# Fitting a nanobody to a Pseudomonas LuxR-type domain

How does a nanobody grip a helical surface where a tryptophan ring and aliphatic side chains lie close to charged and polar groups? Covering nonpolar atoms is generally favorable, but a polar group pulled out of water needs a new partner. The target posing this problem is an HTH luxR-type domain-containing protein from Pseudomonas.

Target sequence: MYRSTTASIQPLPAQVSFQPQECKQPHAIKLTAREKEVLQWSAIGKSSWEIAQIVDCTEAGVNYHFCNIRRKFGVRSRWIAMVMALEQGLIQTP

Starting nanobody: QVQLVESGGGLVQAGGSLRLSCAASGSIAHAILAGWYRQAPGKQRELVAAILLNGNIVYADSVKGRFTLSRDNAKNTVYLQMNSLKPEDTAVYYCNVWLSRAYWGQGTQVTVSS

The predicted pose of the binder on its target:
């Protein structure tokens, strides 16, 4: 039996899985353009304050986007959400 | 092209410890992610621990408090100290480094007997 979203590392459907046969598909997580932006800057090491300067909003606004991102992935850590987004091809590596 | 070589796996009794090493053929100091994944028989590969570019370290909930990830940039090596091992930690452990793309090691078997 497969689980919904968690810290599991798996490429999205175009990639080979080592599993022969368990499953439900992961839920399709949709990030807004701003959510992708803040995650991508975070992946290259920018703080919420730095991201706020880059995307021209408040630090509180950036933190609000991370709150929504965590909720969408079902995790408590923005860093786990970022790893999951990399795994799922939702953000690009620099 | 980066080559990753894991070592340190083996058979250990429950409650024991192992230290895994992953030696990279090139610099990993600027990797977006460097860490360890594991895959138990019949299960999907899962994140165990990773150090991120900003220095933060993330752990799977199942290993928090028992496993410690570290990195030695001078040696281009990532270590996973695994304490208080349980039979459910039995898996092949893979080193993973994300630079411009993902690089993977060959895997090292960890077997924890009760």
């Amino acid at each position: 039996m497969y689980r919904s979203t968690t810290a599991s590392i798996q490429p999205l459907p175009a990639q080979v899985s080592f599993q022969p046969q368990e499953c439900k598909q992961p839920h399709a997580i949709k990030l807004t353009a701003r959510e992708k932006e803040v995650l991508q800057w975070s992946a290259i090491g920018k703080s919420s304050w730095e991201i706020a300067q880059i995307v021209d909003c408040t630090e509180a606004g950036v933190n609000y986007h991370f709150c929504n991102i965590r909720r969408k992935f079902g995790v408590r850590s923005r860093w786990i959400a970022m790893v999951m987004a990399l795994e799922q091809g939702l953000i690009q590596t620099p | 092209q980066v080559q990753l070589v894991e070592s340190g796996g083996g058979l250990v009794q429950a409650g024991g410890s192992l230290r895994l090493s992953c030696a990279a053929s090139g610099s990993i100091a600027h990797a977006i992610l460097a860490g360890w994944y594991r895959q138990a028989p019949g299960k999907q590969r899962e994140l165990v621990a990773a150090i991120l570019l900003n220095g933060n370290i993330v752990y799977a909930d199942s290993v928090k408090g028992r496993f410690t990830l570290s990195r030695d940039n001078a040696k281009n090596t990532v270590y996973l100290q695994m304490n208080s091992l349980k039979p459910e930690d039995t898996a092949v452990y893979y080193c993973n480094v994300w630079l411009s793309r993902a690089y993977w090691g060959q895997g090292t078997q960890v077997t924890v007997s009760s």

The site includes target A43, I44, W79, I80, M82, V83, L86 and E87 in helices, and G45, R76 and T93 in loops. Numbering is sequential along each chain and follows no antibody scheme. Every structure and binding effect here is a computational prediction, with nothing measured.

All substitutions are in the binder. Each mutant is made from and compared with the working design, the best so far, which is initially the starting nanobody.

## L52K/L53M/S100D

Problem: In CDR2, L52 touches target W79 and M82, and L53 touches target I44. In CDR3, S100 makes a backbone hydrogen bond to target T93. Is L52K/L53M/S100D predicted to be beneficial, detrimental or neutral?

Solution: Detrimental, so it is dropped. No reliable pose emerges. A lysine charge against nonpolar side chains may be responsible, though it is not tested alone.

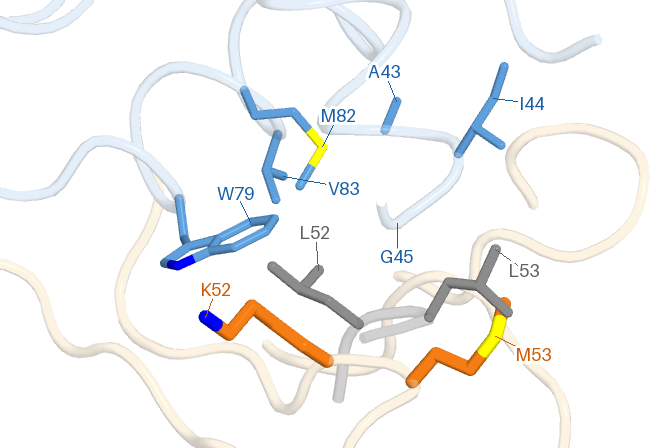
L52K/L53M near target I44, W79 and M82, with old side chains gray, new ones orange and target residues blue. These views use one predicted model apiece and draw its polar contacts as dashes; the discussion ignores those that don't recur across predictions.

## L52Y/L99T/S100L

Problem: Binder L52 rests on target W79 and M82, while CDR3's L99 grazes target T93 and S100 bonds to it. Does L52Y/L99T/S100L weaken predicted binding?

Solution: Yes, it does, and the working design stays. The mutant cannot be placed confidently, and either loop could be the cause.

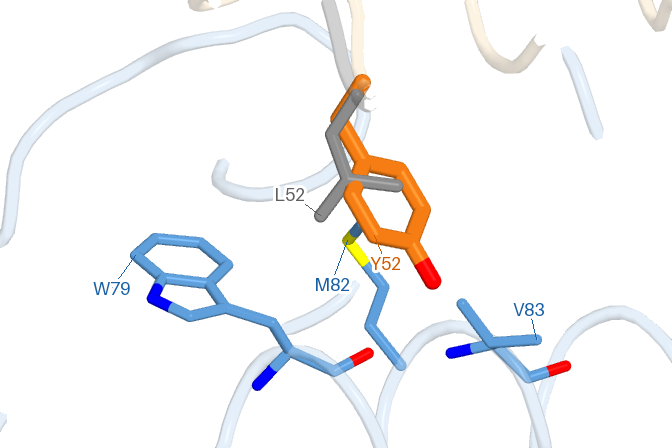
L52Y laid onto the earlier pose beside target W79, M82 and V83.

## N54P

Problem: CDR2's N54 lies against target W79. Would the binder be expected to bind better or worse after N54P?

Solution: Neither, it should be similar, so it is not kept. Proline touches target G45 as well as W79 in a shifted pose, without evident benefit.

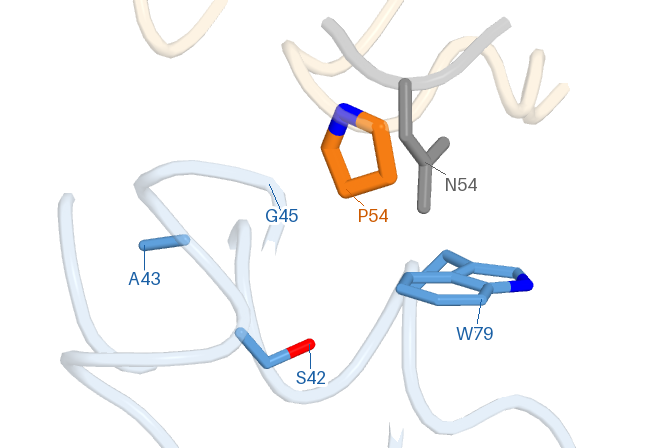
N54P near target G45 and W79.

## L52D/N54K/N56F

Problem: CDR2's L52, N54 and N56 all touch target W79, and L52 also meets target M82. Is L52D/N54K/N56F a predicted gain or loss?

Solution: Seemingly a loss, and it is discarded. Its pose is uncertain. Burying aspartate on nonpolar surface is one plausible cost.

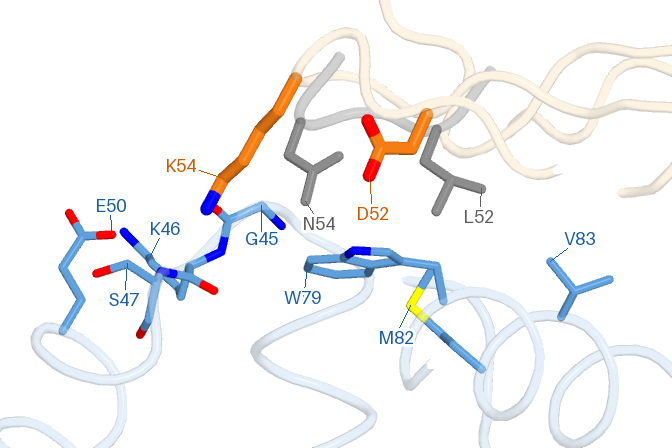
L52D/N54K laid onto the earlier pose near target G45, W79 and M82.

## L33R/L53W/S100A

Problem: CDR1's L33 touches target V83, while binder L53 and S100 meet target I44 and T93, respectively. What's the likely effect of L33R/L53W/S100A?

Solution: A predicted loss in binding, so nothing is kept. No dependable pose is found. Arginine's charge or tryptophan's bulk may fit poorly where leucines sat.

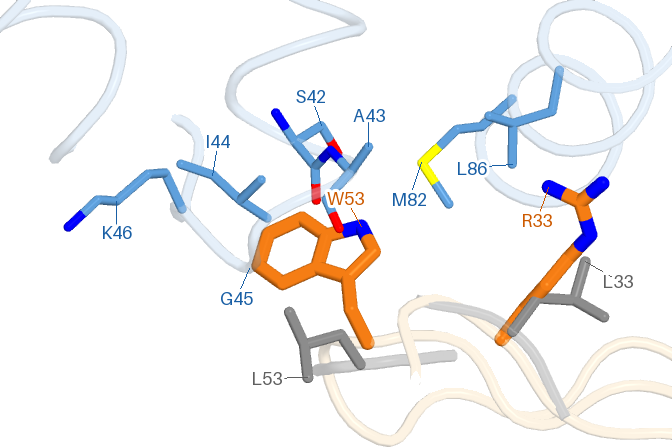
L33R/L53W laid onto the earlier pose near target I44, M82 and L86.

## I32L/L53H

Problem: CDR1's I32 contacts target A43, T93 and P94, and binder L53 contacts target I44. Which prediction fits I32L/L53H: beneficial, detrimental or neutral?

Solution: Detrimental, and the working design stands. The placement is unresolved, but polar histidine may be a poorer partner for target I44.

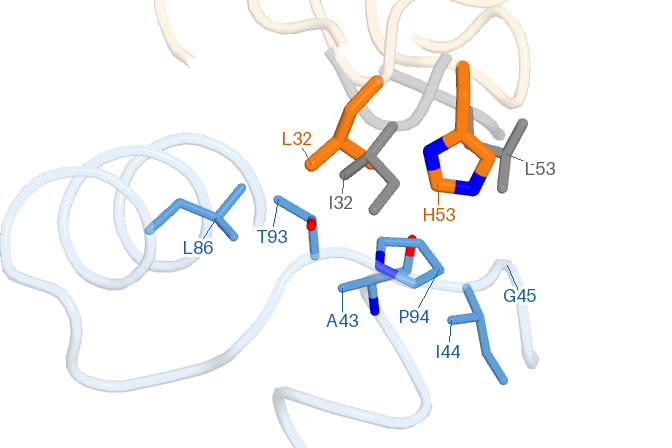
I32L/L53H near target A43, I44, T93 and P94.

## L52F/N56T

Problem: Binder L52 and N56 both lean on target W79, with L52 also reaching target M82. Does L52F/N56T weaken predicted binding?

Solution: No, it strengthens it greatly in the model, and this becomes the working design. F52 spans target W79, M82 and now V83, while T56 stays on target W79. The pose shifts, and binder L99 gains a backbone hydrogen bond to target T93. The phenyl ring plausibly covers the nonpolar patch more fully, though threonine may share the credit.

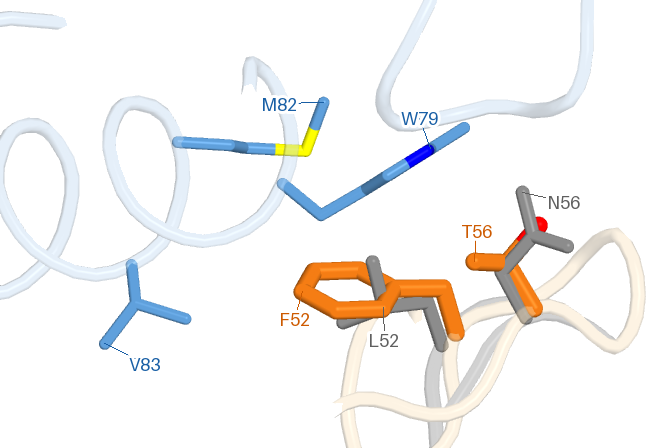
L52F/N56T beside target W79, M82 and V83.

## F52I/L53T/W98S

Problem: Binder F52 covers target W79, M82 and V83, binder L53 meets target I44, and CDR3's W98 touches target L86 and T93. Is binding expected to be better or worse after F52I/L53T/W98S?

Solution: Far worse, apparently, so it is rejected. No convincing pose remains, perhaps because shrinking three side chains removes too much nonpolar surface.

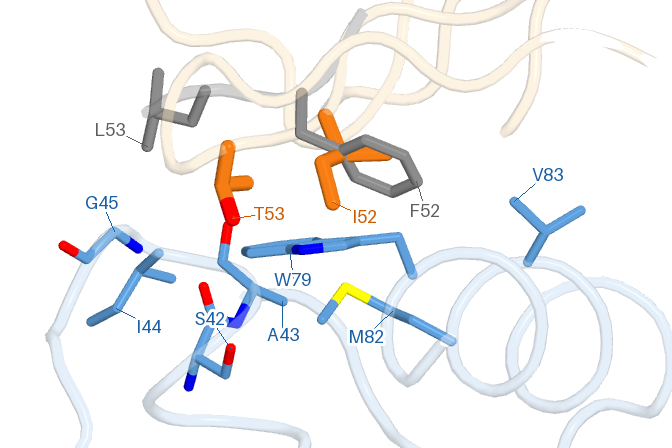
F52I/L53T laid onto the earlier pose near target I44, W79, M82 and V83.

## F52Y

Problem: Binder F52 sits on target W79, M82 and V83, and F52Y adds a hydroxyl to its ring. Is that a predicted gain or loss?

Solution: Seemingly a large loss, so phenylalanine stays. The mutant has no trustworthy pose. The hydroxyl probably lacks room or a hydrogen-bond partner on this patch, so an aromatic ring alone seems insufficient.

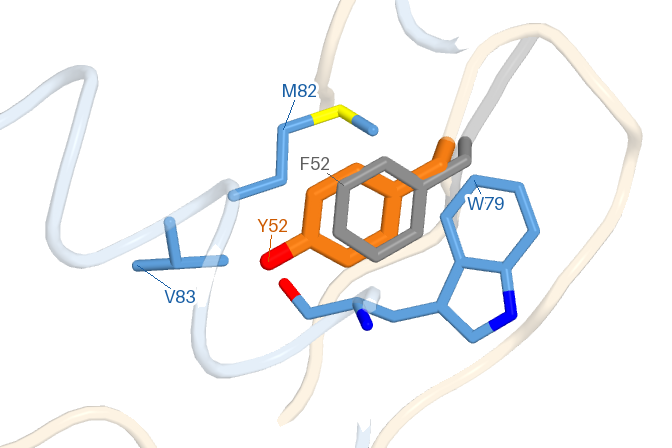
F52Y laid onto the earlier pose beside target W79, M82 and V83.

## L33Y

Problem: CDR1's L33 rests against target V83. What's the likely effect of L33Y?

Solution: A predicted gain in binding, and Y33 joins the working design. It reaches target L86 as well as V83. The pose shifts and binder L99 loses its hydrogen bond to target T93, but broader coverage of the helix seems to outweigh that.

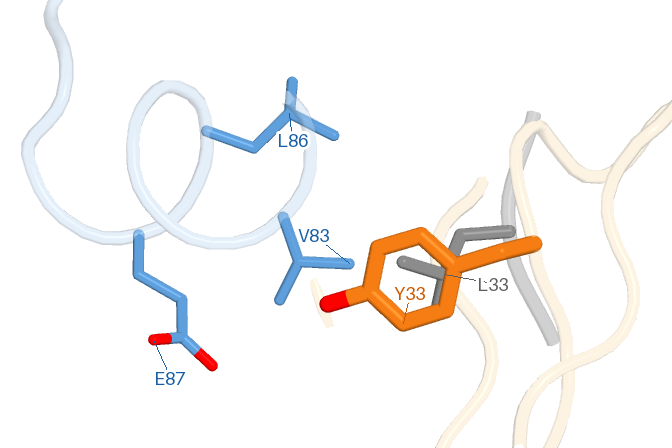
L33Y beside target V83, L86 and E87.

## I32V/N54P/G55D

Problem: Binder I32 touches target A43 and T93, binder N54 touches target W79, and CDR2's G55 has no consistent contact. Is I32V/N54P/G55D predicted to be beneficial, detrimental or neutral?

Solution: Beneficial, and all three are carried forward. V32 adds target L86, P54 trades target W79 for G45, and D55 finds no lasting partner. In the shifted pose, binder L99 regains its backbone hydrogen bond to target T93 as S100 loses its own. Binder Y37 loses a hydrogen bond to target E87, and binder V58 leaves target I80.

Proline may stiffen CDR2, but it is neutral alone in the starting nanobody, and no single substitution can be credited.

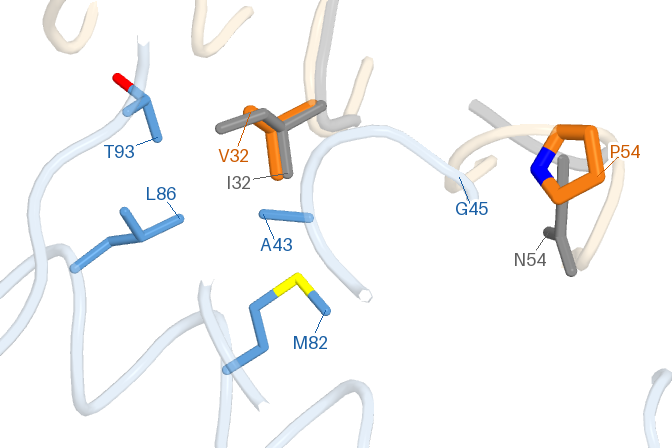
I32V/N54P near target A43, G45, L86 and T93, with the old binder laid onto the new pose.

## V58I

Problem: CDR2's V58 contacts target W79. Does V58I weaken predicted binding?

Solution: No, it looks unaffected, and valine stays. The pose shifts, but isoleucine meets the same tryptophan, so its extra carbon apparently adds little.

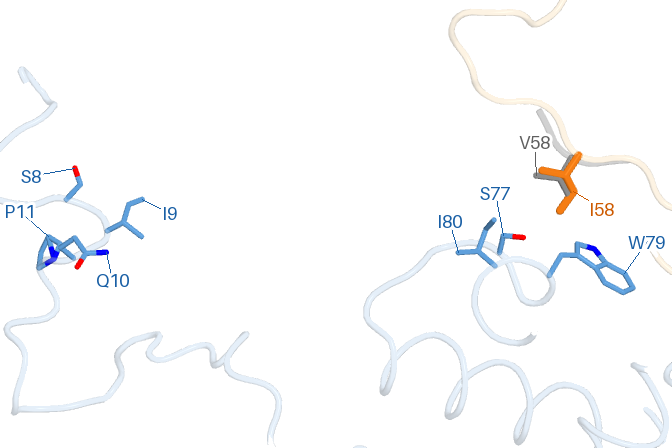
V58I near target S77, W79 and I80.

## L53Y

Problem: Binder L53 lies against target I44. Would modelled binding be better or worse after L53Y?

Solution: Much worse, apparently, so leucine remains. Tyrosine still touches target I44 in a shifted pose, so the contacts do not explain the loss. Its bulk may disturb the surrounding fit.

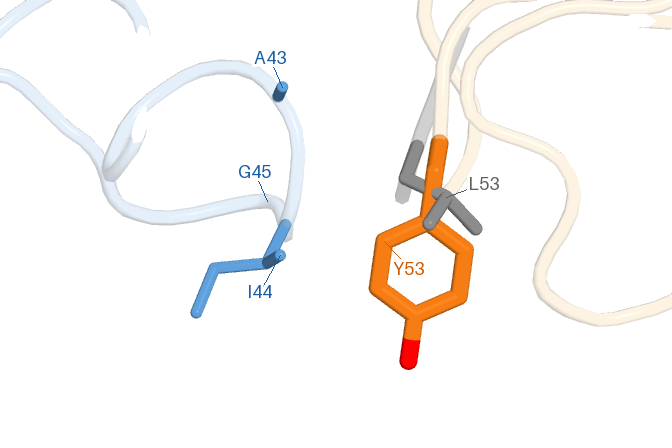
L53Y near target A43, I44 and G45, with the old binder laid onto the new pose.

## L53I/I57T/S100L

Problem: Binder L53 meets target I44, CDR2's I57 has no regular contact, and binder S100 now only brushes target T93. Is L53I/I57T/S100L a predicted gain or loss?

Solution: Seemingly a large loss, and it is set aside. The pose moves, I53 touches target A43, I44 and G45, and L100 makes a backbone hydrogen bond to target T93, while T57 stays unengaged. These added contacts leave the loss unexplained: touching more residues need not mean fitting better.

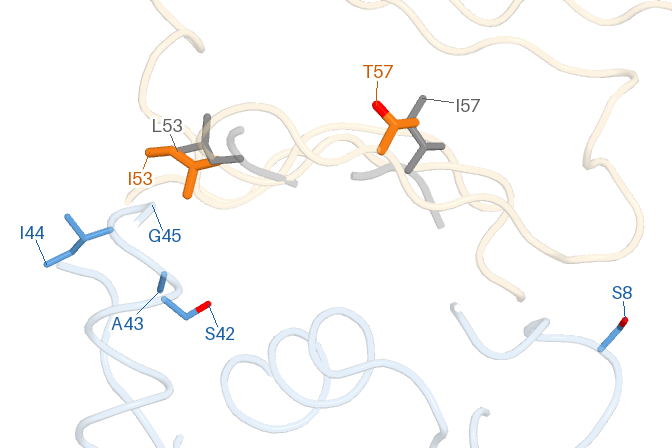
L53I/I57T near target A43, I44 and G45.

## Y33N/F52V/Y59G

Problem: Binder Y33 covers target V83 and L86, binder F52 covers target W79, M82 and V83, and CDR2's Y59 has no persistent contact. What's the likely effect of Y33N/F52V/Y59G?

Solution: A large predicted loss, leaving the working design unchanged. No clear pose survives. Removing two interface rings probably costs packing, and glycine may loosen the nanobody itself.

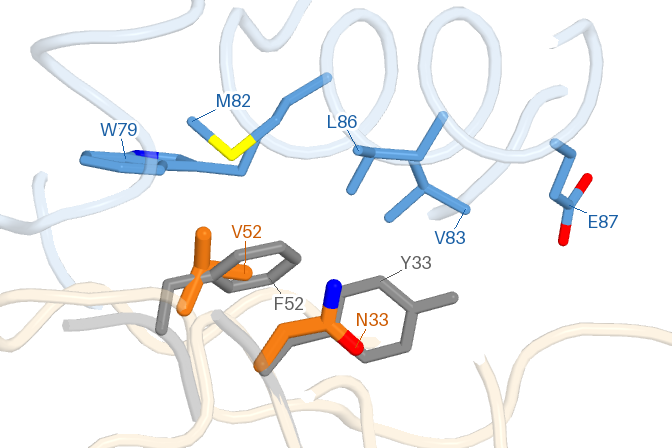
Y33N/F52V laid onto the earlier pose near target W79, V83 and L86.

## L99K

Problem: CDR3's L99 makes a backbone hydrogen bond to target T93. Which prediction fits L99K: beneficial, detrimental or neutral?

Solution: Neutral, so it is not adopted. Lysine keeps the bond despite a shift in pose, presumably because a backbone interaction depends little on the side chain.

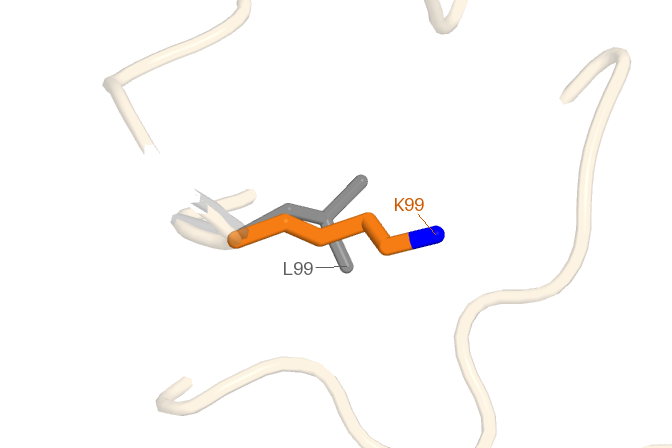
L99K, with no target residue close enough to draw.

## V32I/F52L/W98R

Problem: Binder V32 touches target A43, L86 and T93, binder F52 touches target W79, M82 and V83, and binder W98 touches target L86 and E87. Does V32I/F52L/W98R weaken predicted binding?

Solution: Yes, severely, and it is dropped. The pose is unreliable. Losing two aromatic side chains may explain this, and any attraction between arginine and target E87 apparently fails to compensate.

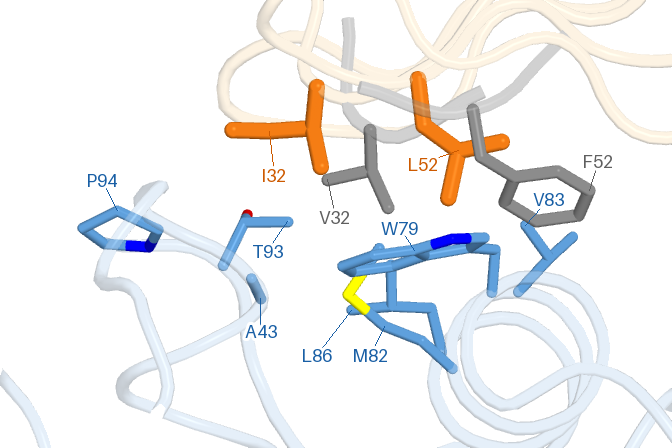
V32I/F52L near target A43, W79, V83 and L86.

## The final design and what the target wants

The best design carries I32V/L33Y/L52F/N54P/G55D/N56T. It is predicted to bind far better than the start, with a confidently modelled interface.

Final sequence: QVQLVESGGGLVQAGGSLRLSCAASGSIAHAVYAGWYRQAPGKQRELVAAIFLPDTIVYADSVKGRFTLSRDNAKNTVYLQMNSLKPEDTAVYYCNVWLSRAYWGQGTQVTVSS

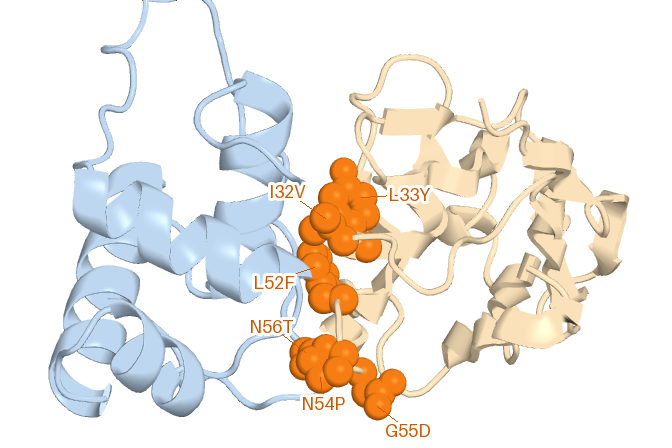
The final complex, with the target pale blue, the binder pale orange and side chains that differ from the start as orange spheres.

The predictions favor a largely nonpolar binder face, with phenylalanine at 52 over target W79, M82 and V83, tyrosine at 33 over target V83 and L86, and leucine at 53 against target I44. Binder V32, P54, T56 and W98 surround these, though the support for them comes from combined substitutions. Binder position 58 accepts valine or isoleucine beside target W79, and position 99 bonds through the backbone to target T93 as either leucine or lysine.

The predictions most clearly disfavor tyrosine at binder position 52 or 53. Less directly, they argue against charge at 33 or 52, other replacements for L53, and giving up the rings at 33, 52 and 98.